Swapping residues in a nanobody against a Glycocaulis single-stranded DNA-binding protein

The starting design is a 126-residue nanobody that the modelling cannot place with any confidence on its target, a single-stranded DNA-binding protein from Glycocaulis. All the structures and binding effects here are computed estimates, and none has been checked at the bench.

Target sequence: MNKFIISGNLGADADIREREHNGETRHHAFIRVCSETYTGQKEGQPTYRKDWFSIAVFNQGLVSYLEKHCKKGAYVLVEGEMELRRVDEARDAAVETLYRVTQSNGSIELVNRAN

Starting nanobody: QVQLQESGGGLVQAGGSLRLSCAASERDEYIQGNGWFRQGPGKEREFAAAISYGGRSTYYADSVKGRFTISRDNDKNTVYLQMNSLKPDDTAVYYCAAILTWPEYETGSAEQYSYWGQGTQVTVSS

Folding the sequences together gives this model.
């Protein structure tokens, strides 16, 4: 199983891209999700680590969903898969983790957080 | 694998202009943007400019704002740096780079960039 689950706030509206594939217009998107992780306390106050994830979205229905419903600041739950990519053969350990939601693997859900 | 190749460097008089090009060997669906960095003699590598894949967001170091313009042509897989009003302090090796994860904040950190070119020399004589 190759799976990630990340929740957090969108840092911007989704970046929607168009590409032609086999005579068909295809869309994909990038979203940026800020996830906060509790890391303990400092002087009686809770501390958090903020992690920013860039997630590629290749699922056509989810791209449409993002365009219509998911604006900057929206809280989302994202599931998908990771791809490890060697990005520099001259740097022996230069491997990047790419987060992706495909047609067959993953989901995106808008989560309404009550205040 | 994407390979980046800079061109357009050379010798120019102060006050002159140069246009650098950065050609990518192939398209990469994960590339979210490009940047230019430079390293002058005896100096650390520093950020100059960055542009998002769609061209909607551009960023410049304070030292080049108003004189340099970054642009891109996605049909040619090429990014450009137009350098005007050049000064001797602009003398450097200029590197183009590509980023796979567009940061929410400043794009000026070299460790955020995944692919790098070999560099092109720009020399500005007084």
């Amino acid at each position: 199983m190759n799976k990630f689950i990340i929740s957090g706030n969108l840092g911007a509206d989704a970046d929607i891209r168009e590409r032609e594939h086999n005579g068909e217009t295809r869309h994909h998107a990038f979203i940026r999700v800020c996830s906060e992780t509790y890391t303990g306390q400092k002087e009686g106050q809770p501390t958090y680590r903020k992690d920013w994830f860039s997630i590629a979205v290749f699922n056509q229905g989810l791209v449409s969903y993002l365009e219509k419903h998911c604006k900057k600041g929206a809280y989302v739950l994202v599931e998908g898969e990771m791809e490890l990519r060697r990005v520099d053969e001259a740097r022996d350990a230069a491997v990047e983790t790419l987060y992706r939601v495909t047609q067959s693997n993953g989901s995106i859900e808008l989560v309404n957080r009550a205040n | 694998q994407v390979q980046l190749q800079e061109s357009g460097g050379g010798l120019v008089q102060a006050g002159g202009s140069l246009r650098l090009s950065c050609a990518a060997s192939e398209r990469d669906e994960y590339i979210q943007g490009n940047g230019w960095f430079r390293q002058g003699p005896g100096k650390e590598r520093e950020f100059a400019a960055a542009i998002s894949y769609g061209g909607r967001s551009t960023y410049y170091a304070d030292s080049v704002k108003g004189r340099f313009t970054i642009s891109r042509d996605n049909d040619k897989n090429t990014v450009y740096l137009q350098m005007n009003s050049l000064k001797p302090d602009d003398t450097a090796v200029y590197y183009c780079a590509a980023i796979l994860t567009w940061p929410e904040y400043e794009t000026g950190s070299a460790e955020q960039y995944s692919y790098w070119g070999q560099g092109t020399q720009v020399t500005v004589s007084s």

Numbering runs sequentially along each chain, not by an antibody scheme. Target residues are labelled as such, and all others are the nanobody's. Each mutant is made from, and compared with, the best design so far, called the reference.

Here's what Asp28→Trp does to this binder: it lowers predicted affinity. A small acidic side chain in CDR1 becomes a large aromatic one, but neither version has a dependable position on the target, so no contact can explain the drop. The starting design remains the reference.

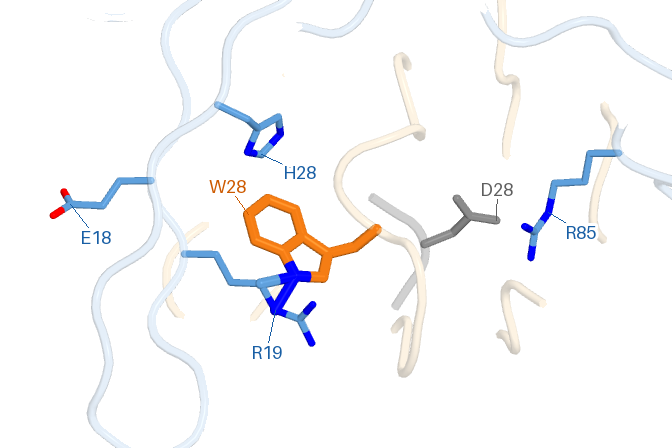
Asp28→Trp, with the old side chain in gray, the new one in orange, and target Glu18, Arg19, His28 and Arg85 in blue. Only one of the repeated predictions is pictured each time, with dashes for its possible hydrogen bonds; the text follows the consensus of the predictions, so the two can differ.

With Ser57→Glu and Glu106→Ile, the mutant's modelled engagement with the target intensifies. The nanobody now settles into a defined pose, although neither Glu57 in CDR2 nor Ile106 in CDR3 touches the target consistently. Direct contacts therefore don't account for the gain, and neither swap can take the credit alone. Both go into the new reference.

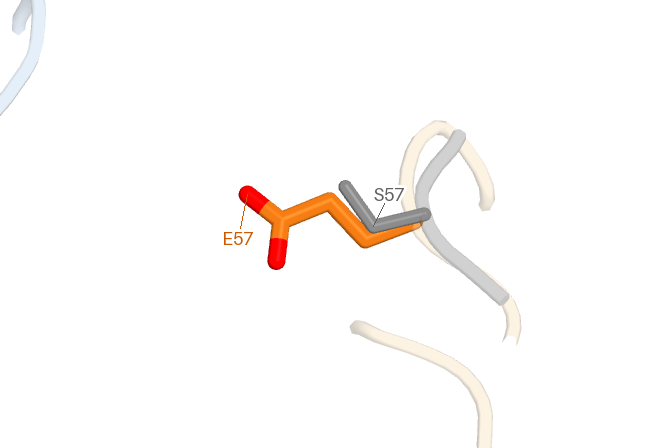
Ser57→Glu, with no target residue near enough to draw.

The predicted consequence of Gln32→Ile, Leu100→Val and Tyr115→Gln is greatly weakened binding. In the reference, Gln32 of CDR1 rests against target Phe30 and hydrogen-bonds to target Ser54. In CDR3, Leu100 meets target Leu98, while Tyr115 hydrogen-bonds to target Arg85 and lies against target Val87. Isoleucine's side chain cannot hydrogen-bond, valine has less reach than leucine, and glutamine lacks a ring. Any of these could be why the mutant has no reliable pose. The reference stays.

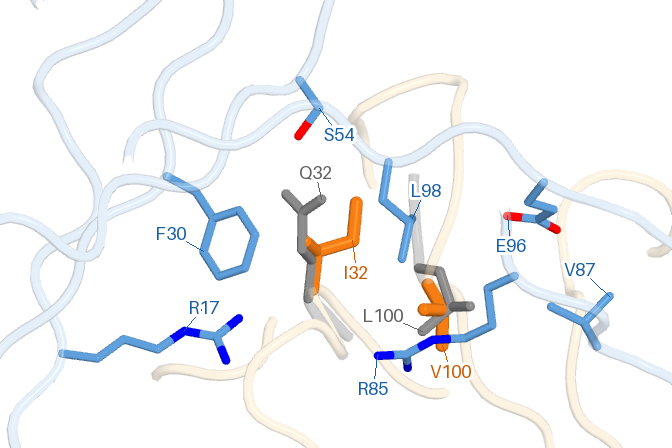
Leu100→Val and Gln32→Ile, overlaid on the earlier pose near target Phe30, Ser54, Glu96 and Leu98.

Tyr53→Phe is predicted to weaken binding to the target sharply. Tyr53 in CDR2 lies against target Arg17, a sensible pairing because aromatic rings interact well with arginine's flat, positive end. Phenylalanine keeps the ring, yet the pose becomes uncertain. That suggests the hydroxyl matters, although no hydrogen bond from it to the target shows why. Tyrosine stays.

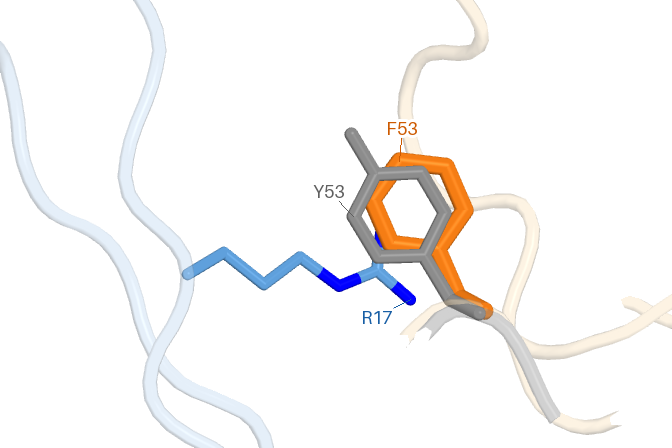
Tyr53→Phe, overlaid on the earlier pose beside target Arg17.

Computed affinity following Tyr53→Pro, Arg56→Pro and Tyr115→Ser turns out lower. Arg56 only grazes target Asp15, but the tyrosines supply the contacts with target Arg17, Arg85 and Val87. Their rings are now gone, and the prolines restrict the CDR2 backbone, either of which might explain why the mutant cannot be placed reliably. None of the swaps is kept.

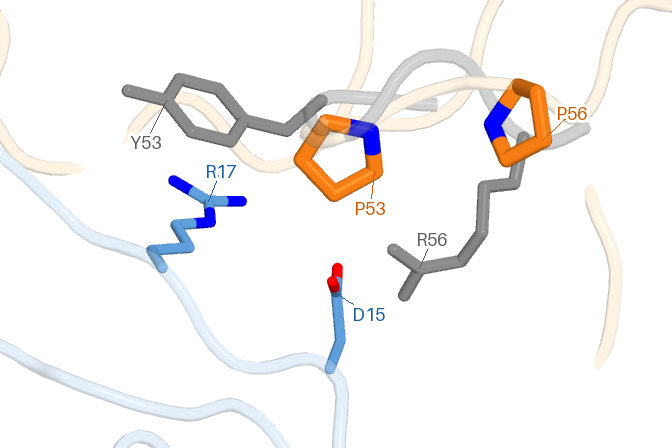
Tyr53→Pro and Arg56→Pro, overlaid on the earlier pose with target Asp15 and Arg17.

Here is the call for Gly54→Asn, Pro103→Gly and Gln112→Lys: predicted binding is up. Asn54 in CDR2 reaches target Asp15, where glycine had no lasting contact. In CDR3, Gly103 keeps proline's backbone hydrogen bond to target Arg32, and position 112 has no regular partner before or after.

Elsewhere, the Trp102 backbone gains a hydrogen bond to target Ser54, Arg27 no longer holds its positive charge close to target Arg19, and Glu104 loses a hydrogen bond to target Trp52. The new contacts and reduced repulsion plausibly outweigh that loss, though the swaps' contributions can't be separated. This mutant becomes the reference.

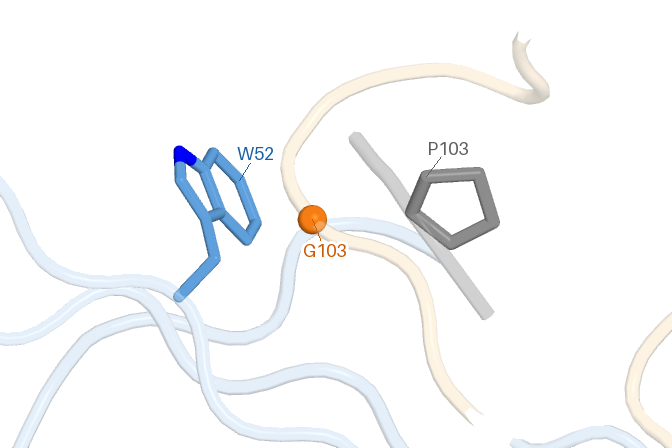
Pro103→Gly, shown with target Trp52.

Here's what Tyr30→Phe, Tyr53→Trp and Gly103→Pro do to this binder: they lower its expected affinity. Tyr30 in CDR1 nestles among target Ala56, Phe58, Arg85 and Leu98 and hydrogen-bonds to target Arg100. Phenylalanine fills much the same patch but cannot make that bond, while Trp53 still leans on target Arg17. Pro103 merely brushes target Arg32 and Trp52, and the backbone hydrogen bonds from positions 103 and 104 to target Arg32 disappear. The lost hydrogen bonds are a reasonable explanation, although proline at 103 did bond to that arginine earlier. The reference is unchanged.

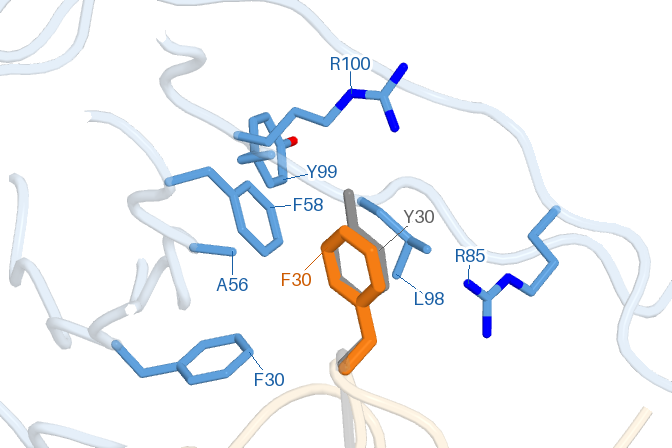
Tyr30→Phe among target Phe30, Ala56, Phe58, Arg85, Leu98 and Arg100.

The Arg56→Lys mutant's engagement with the target is predicted to intensify. This CDR2 swap keeps the positive charge on a smaller group. Neither side chain holds a contact with the target, and the Trp102 backbone actually loses its hydrogen bond to target Ser54, so the contacts leave this gain unexplained. Lys56 is carried forward.

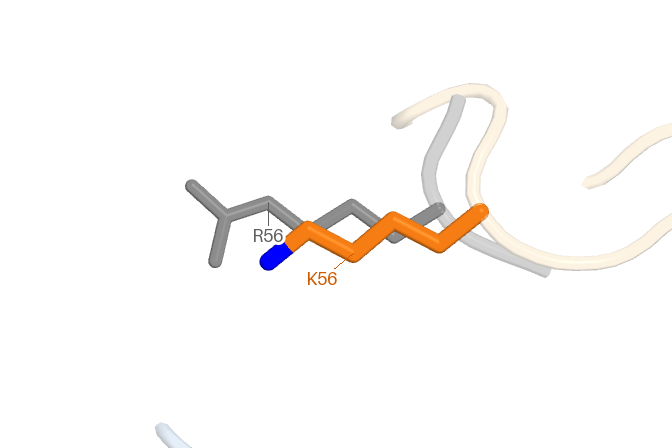
Arg56→Lys, with no target residue within drawing range.

The expected consequence of Tyr53→Trp, Gly103→Asn and Ser114→His is much weaker binding. In the reference, Tyr53 meets target Arg17, the Gly103 backbone bonds to target Arg32, and Ser114 in CDR3 sits against target Val87 while hydrogen-bonding to target Glu96. Every replacement is larger, and the mutant finds no clear pose, so crowding is a possibility. Trp53 has already proved compatible with a pose, which makes it hard to blame alone. All three swaps are dropped.

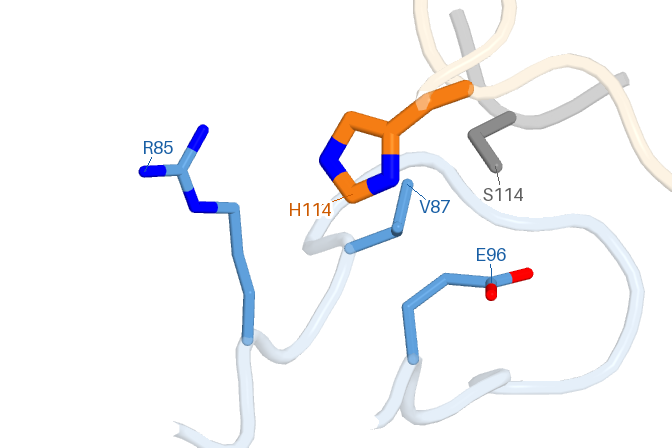
Ser114→His beside target Arg85, Val87 and Glu96.

Leu100→His with Tyr115→Phe greatly weakens modelled binding to the target. Leu100 in this reference rests on target Glu96, and histidine puts a polar ring in place of its branched hydrocarbon. Phe115 could in principle still cover target Val87, but it lacks the hydroxyl for hydrogen bonding to target Arg85. The placement becomes unreliable, and either swap could be responsible. The reference holds.

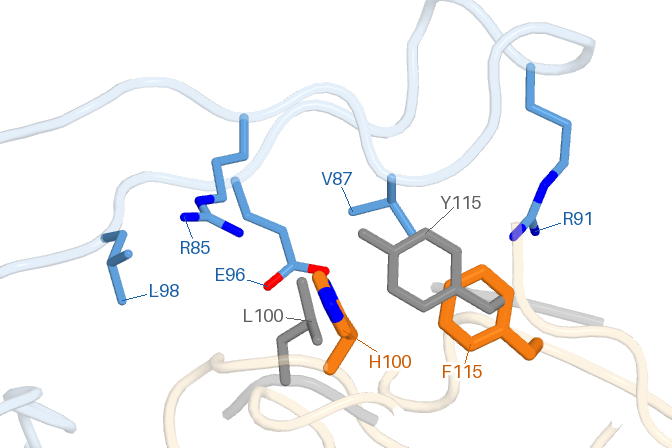
Leu100→His and Tyr115→Phe near target Arg85, Val87, Glu96 and Leu98.

Predicted affinity following Tyr53→Trp and Trp102→Phe turns out far lower. Both original rings lie against arginines, Tyr53 on target Arg17 and Trp102 of CDR3 on target Arg32. The mutant remains aromatic at both sites but has no well-defined pose, which suggests that ring size, shape or polarity matters at one or both. Neither swap is kept.

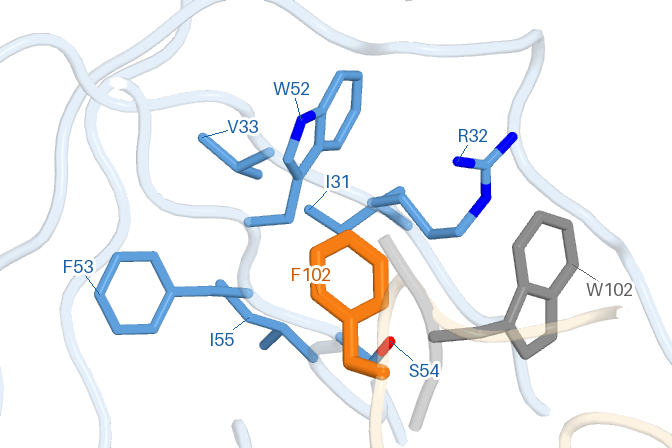
Trp102→Phe, overlaid on the earlier pose near target Arg32, Trp52, Phe53 and Ser54.

Here is the call for Arg27→Thr, Tyr53→Leu and Leu100→Ser: computed binding is steeply down. Arg27 in CDR1 lies alongside target Arg19, Tyr53 against target Arg17, and Leu100 against target Glu96. Each is replaced by something smaller, so reduced packing across all three loops may be why the mutant fails to settle. The reference stays as it is.

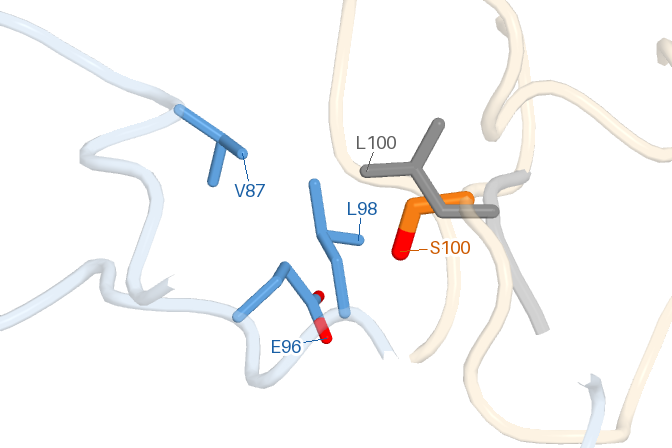
Leu100→Ser, overlaid on the earlier pose with target Val87, Glu96 and Leu98.

Here's what Tyr53→Asp, Thr101→Gly and Tyr115→Lys do to this binder: they lower predicted affinity by a wide margin. Aspartate offers target Arg17 an opposite charge but takes away the ring. Glycine removes the CDR3 side chain that touches target Ser54, and lysine puts a positive charge where tyrosine engaged target Arg85 and Val87. Lost packing and charge repulsion are plausible causes, but there is no trustworthy pose in which to check them. The swaps are discarded.

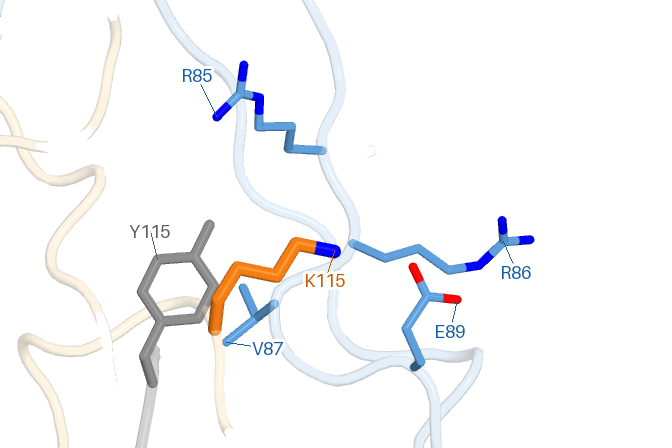
Tyr115→Lys near target Arg85, Arg86, Val87 and Glu89.

With Asp28→Glu, Gln32→Tyr and Glu104→Ile, the mutant's predicted engagement with the target fades badly. In the reference, Asp28 forms a salt bridge with target Arg85, Gln32 touches target Phe30, and Glu104 in CDR3 rests on target Trp52. Glutamate keeps the charge at 28 but extends it farther, tyrosine adds bulk at 32, and isoleucine removes an acid from a loop near target Arg32. The pose becomes doubtful and no single cause stands out. The reference is retained.

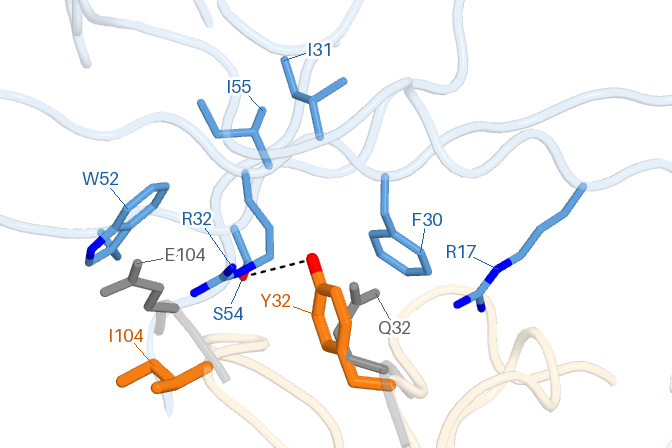
Gln32→Tyr and Glu104→Ile with target Arg17, Phe30, Arg32, Trp52 and Ser54.

The computed consequence of Tyr105→Asp, Thr107→Ile and Ser109→Arg is strengthened binding. None of these CDR3 positions has a consistent target contact beforehand, and afterward only Asp105 skims target Trp52. Most of the change is elsewhere: Glu29 gains a hydrogen bond to target His28, Gln32 comes against target Ser54, and Thr101 meets target Trp52. Meanwhile, Gly103 loses its backbone bond to target Arg32 and Glu104 leaves target Trp52. The benefit may be indirect, through how the loops sit. The mutant becomes the reference.

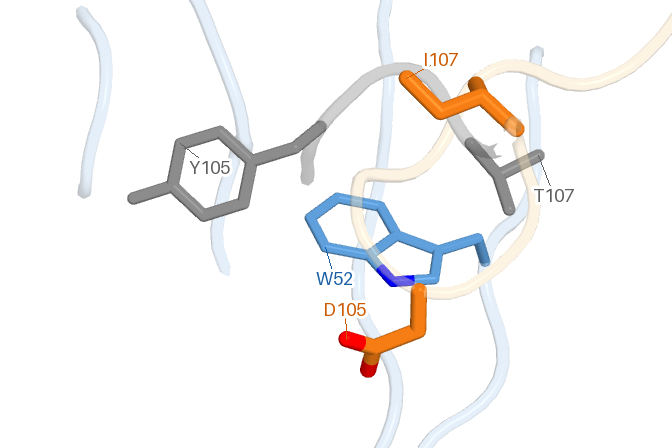
Tyr105→Asp and Thr107→Ile near target Trp52, with the old binder overlaid on the new pose.

Ile31→Arg, Asn54→Tyr and Trp102→Glu together are expected to weaken binding severely. Ile31 in CDR1 hydrogen-bonds through its backbone to target Arg17, and Asn54 touches target Asp15. Trp102 lies on target Arg32 and, in this reference, again has its backbone bond to target Ser54. The mutant loses its defined placement, perhaps because it adds positive charge near target Arg17, crowds position 54, or gives up the large ring at 102. The reference stands.

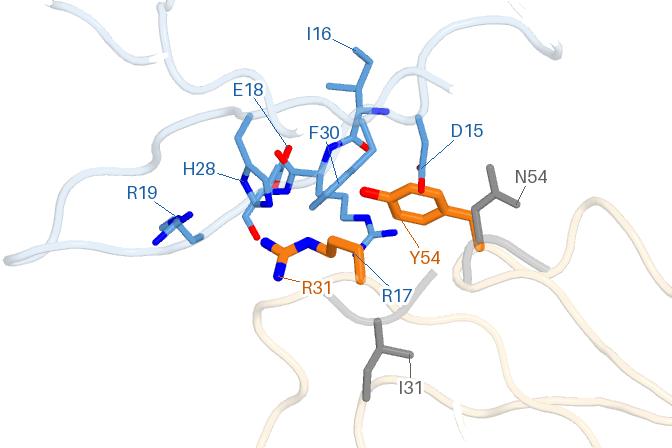
Asn54→Tyr and Ile31→Arg, overlaid on the earlier pose near target Asp15, Arg17, Arg19 and Phe30.

Modelled affinity following Tyr30→Arg turns out much lower. Tyr30 sits against target Phe30, Ala56, Leu98 and Arg100, and hydrogen-bonds to that arginine. This swap alone is enough to leave the pose unresolved. The likely reason is that a flexible, positive side chain is a poor match for a mostly hydrophobic patch with a positive edge. Tyr30 stays.

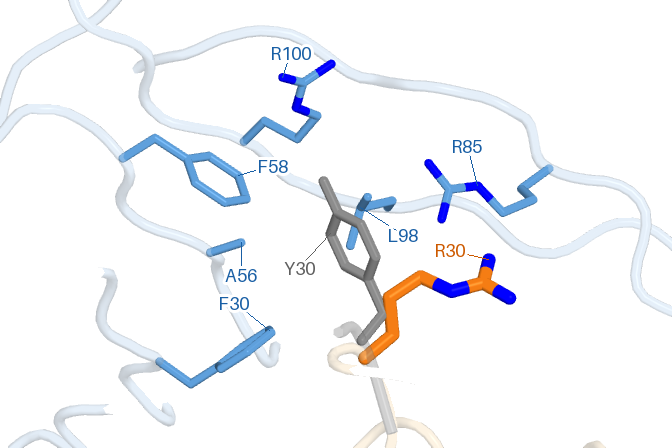
Tyr30→Arg among target Phe30, Ala56, Phe58, Arg85, Leu98 and Arg100.

Here is the call for Tyr30→Asp and Tyr53→Phe: predicted binding is far down. Aspartate's charge might suit target Arg100, but it cannot cover target Phe30, Ala56 and Leu98 as a ring does. The mutant has no convincing pose. Since Tyr53→Phe, beside target Arg17, was already very costly on its own in an earlier reference, the aspartate's share is unknown. Neither swap is kept.

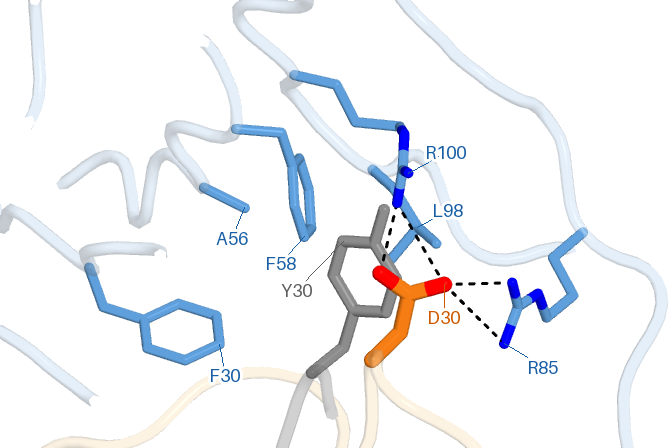
Tyr30→Asp with target Phe30, Ala56, Phe58, Arg85, Leu98 and Arg100.

The best design overall carries Gly54→Asn, Arg56→Lys, Ser57→Glu, Pro103→Gly, Tyr105→Asp, Glu106→Ile, Thr107→Ile, Ser109→Arg and Gln112→Lys. It is predicted to bind far better than the start, with moderate confidence in the modelled interface.

Final sequence: QVQLQESGGGLVQAGGSLRLSCAASERDEYIQGNGWFRQGPGKEREFAAAISYNGKETYYADSVKGRFTISRDNDKNTVYLQMNSLKPDDTAVYYCAAILTWGEDIIGRAEKYSYWGQGTQVTVSS

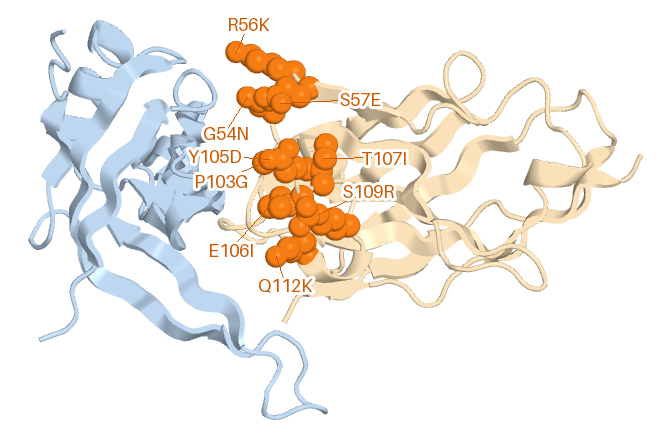
The whole final complex, with the target in pale blue, the binder in pale orange, and side chains that differ from the start as orange spheres.

So what does this target want? The modelled site is mostly strands, with arginines set among aromatic and aliphatic residues, and the predictions favor meeting it with rings that also carry a polar group. That means Tyr30 on the patch around target Phe30, Leu98 and Arg100, Tyr53 on target Arg17, Trp102 on target Arg32, and Tyr115 at target Arg85 and Val87. Single swaps support Tyr30 and Tyr53 directly, while the case for Trp102 and Tyr115 rests on their contacts and on combined swaps.

Around those rings, the favored design places acids opposite arginines, with salt bridges from Asp28 to target Arg85 and from Glu57 to target Arg32. Thr101 and Ile106 offer nonpolar surface to target Trp52, and Leu100 lies against target Glu96. Glu57 and Ile106 have no consistent contacts when first introduced, so a position's role can depend on the rest of the design. Polar side chains fill in nearby: Gln32 at target Arg17, Phe30 and Ser54, Asn54 at target Asp15, and a small Ser114 at target Val87 and Glu96. The backbones of Glu29 and Ile31 also hydrogen-bond to target Arg17.

The predictions argue against putting a charge in place of the key rings, and against assuming that tyrosine to phenylalanine is harmless. They favor leaving that aromatic core intact and varying the CDR2 and CDR3 positions around it whose side chains make little or no contact with the target.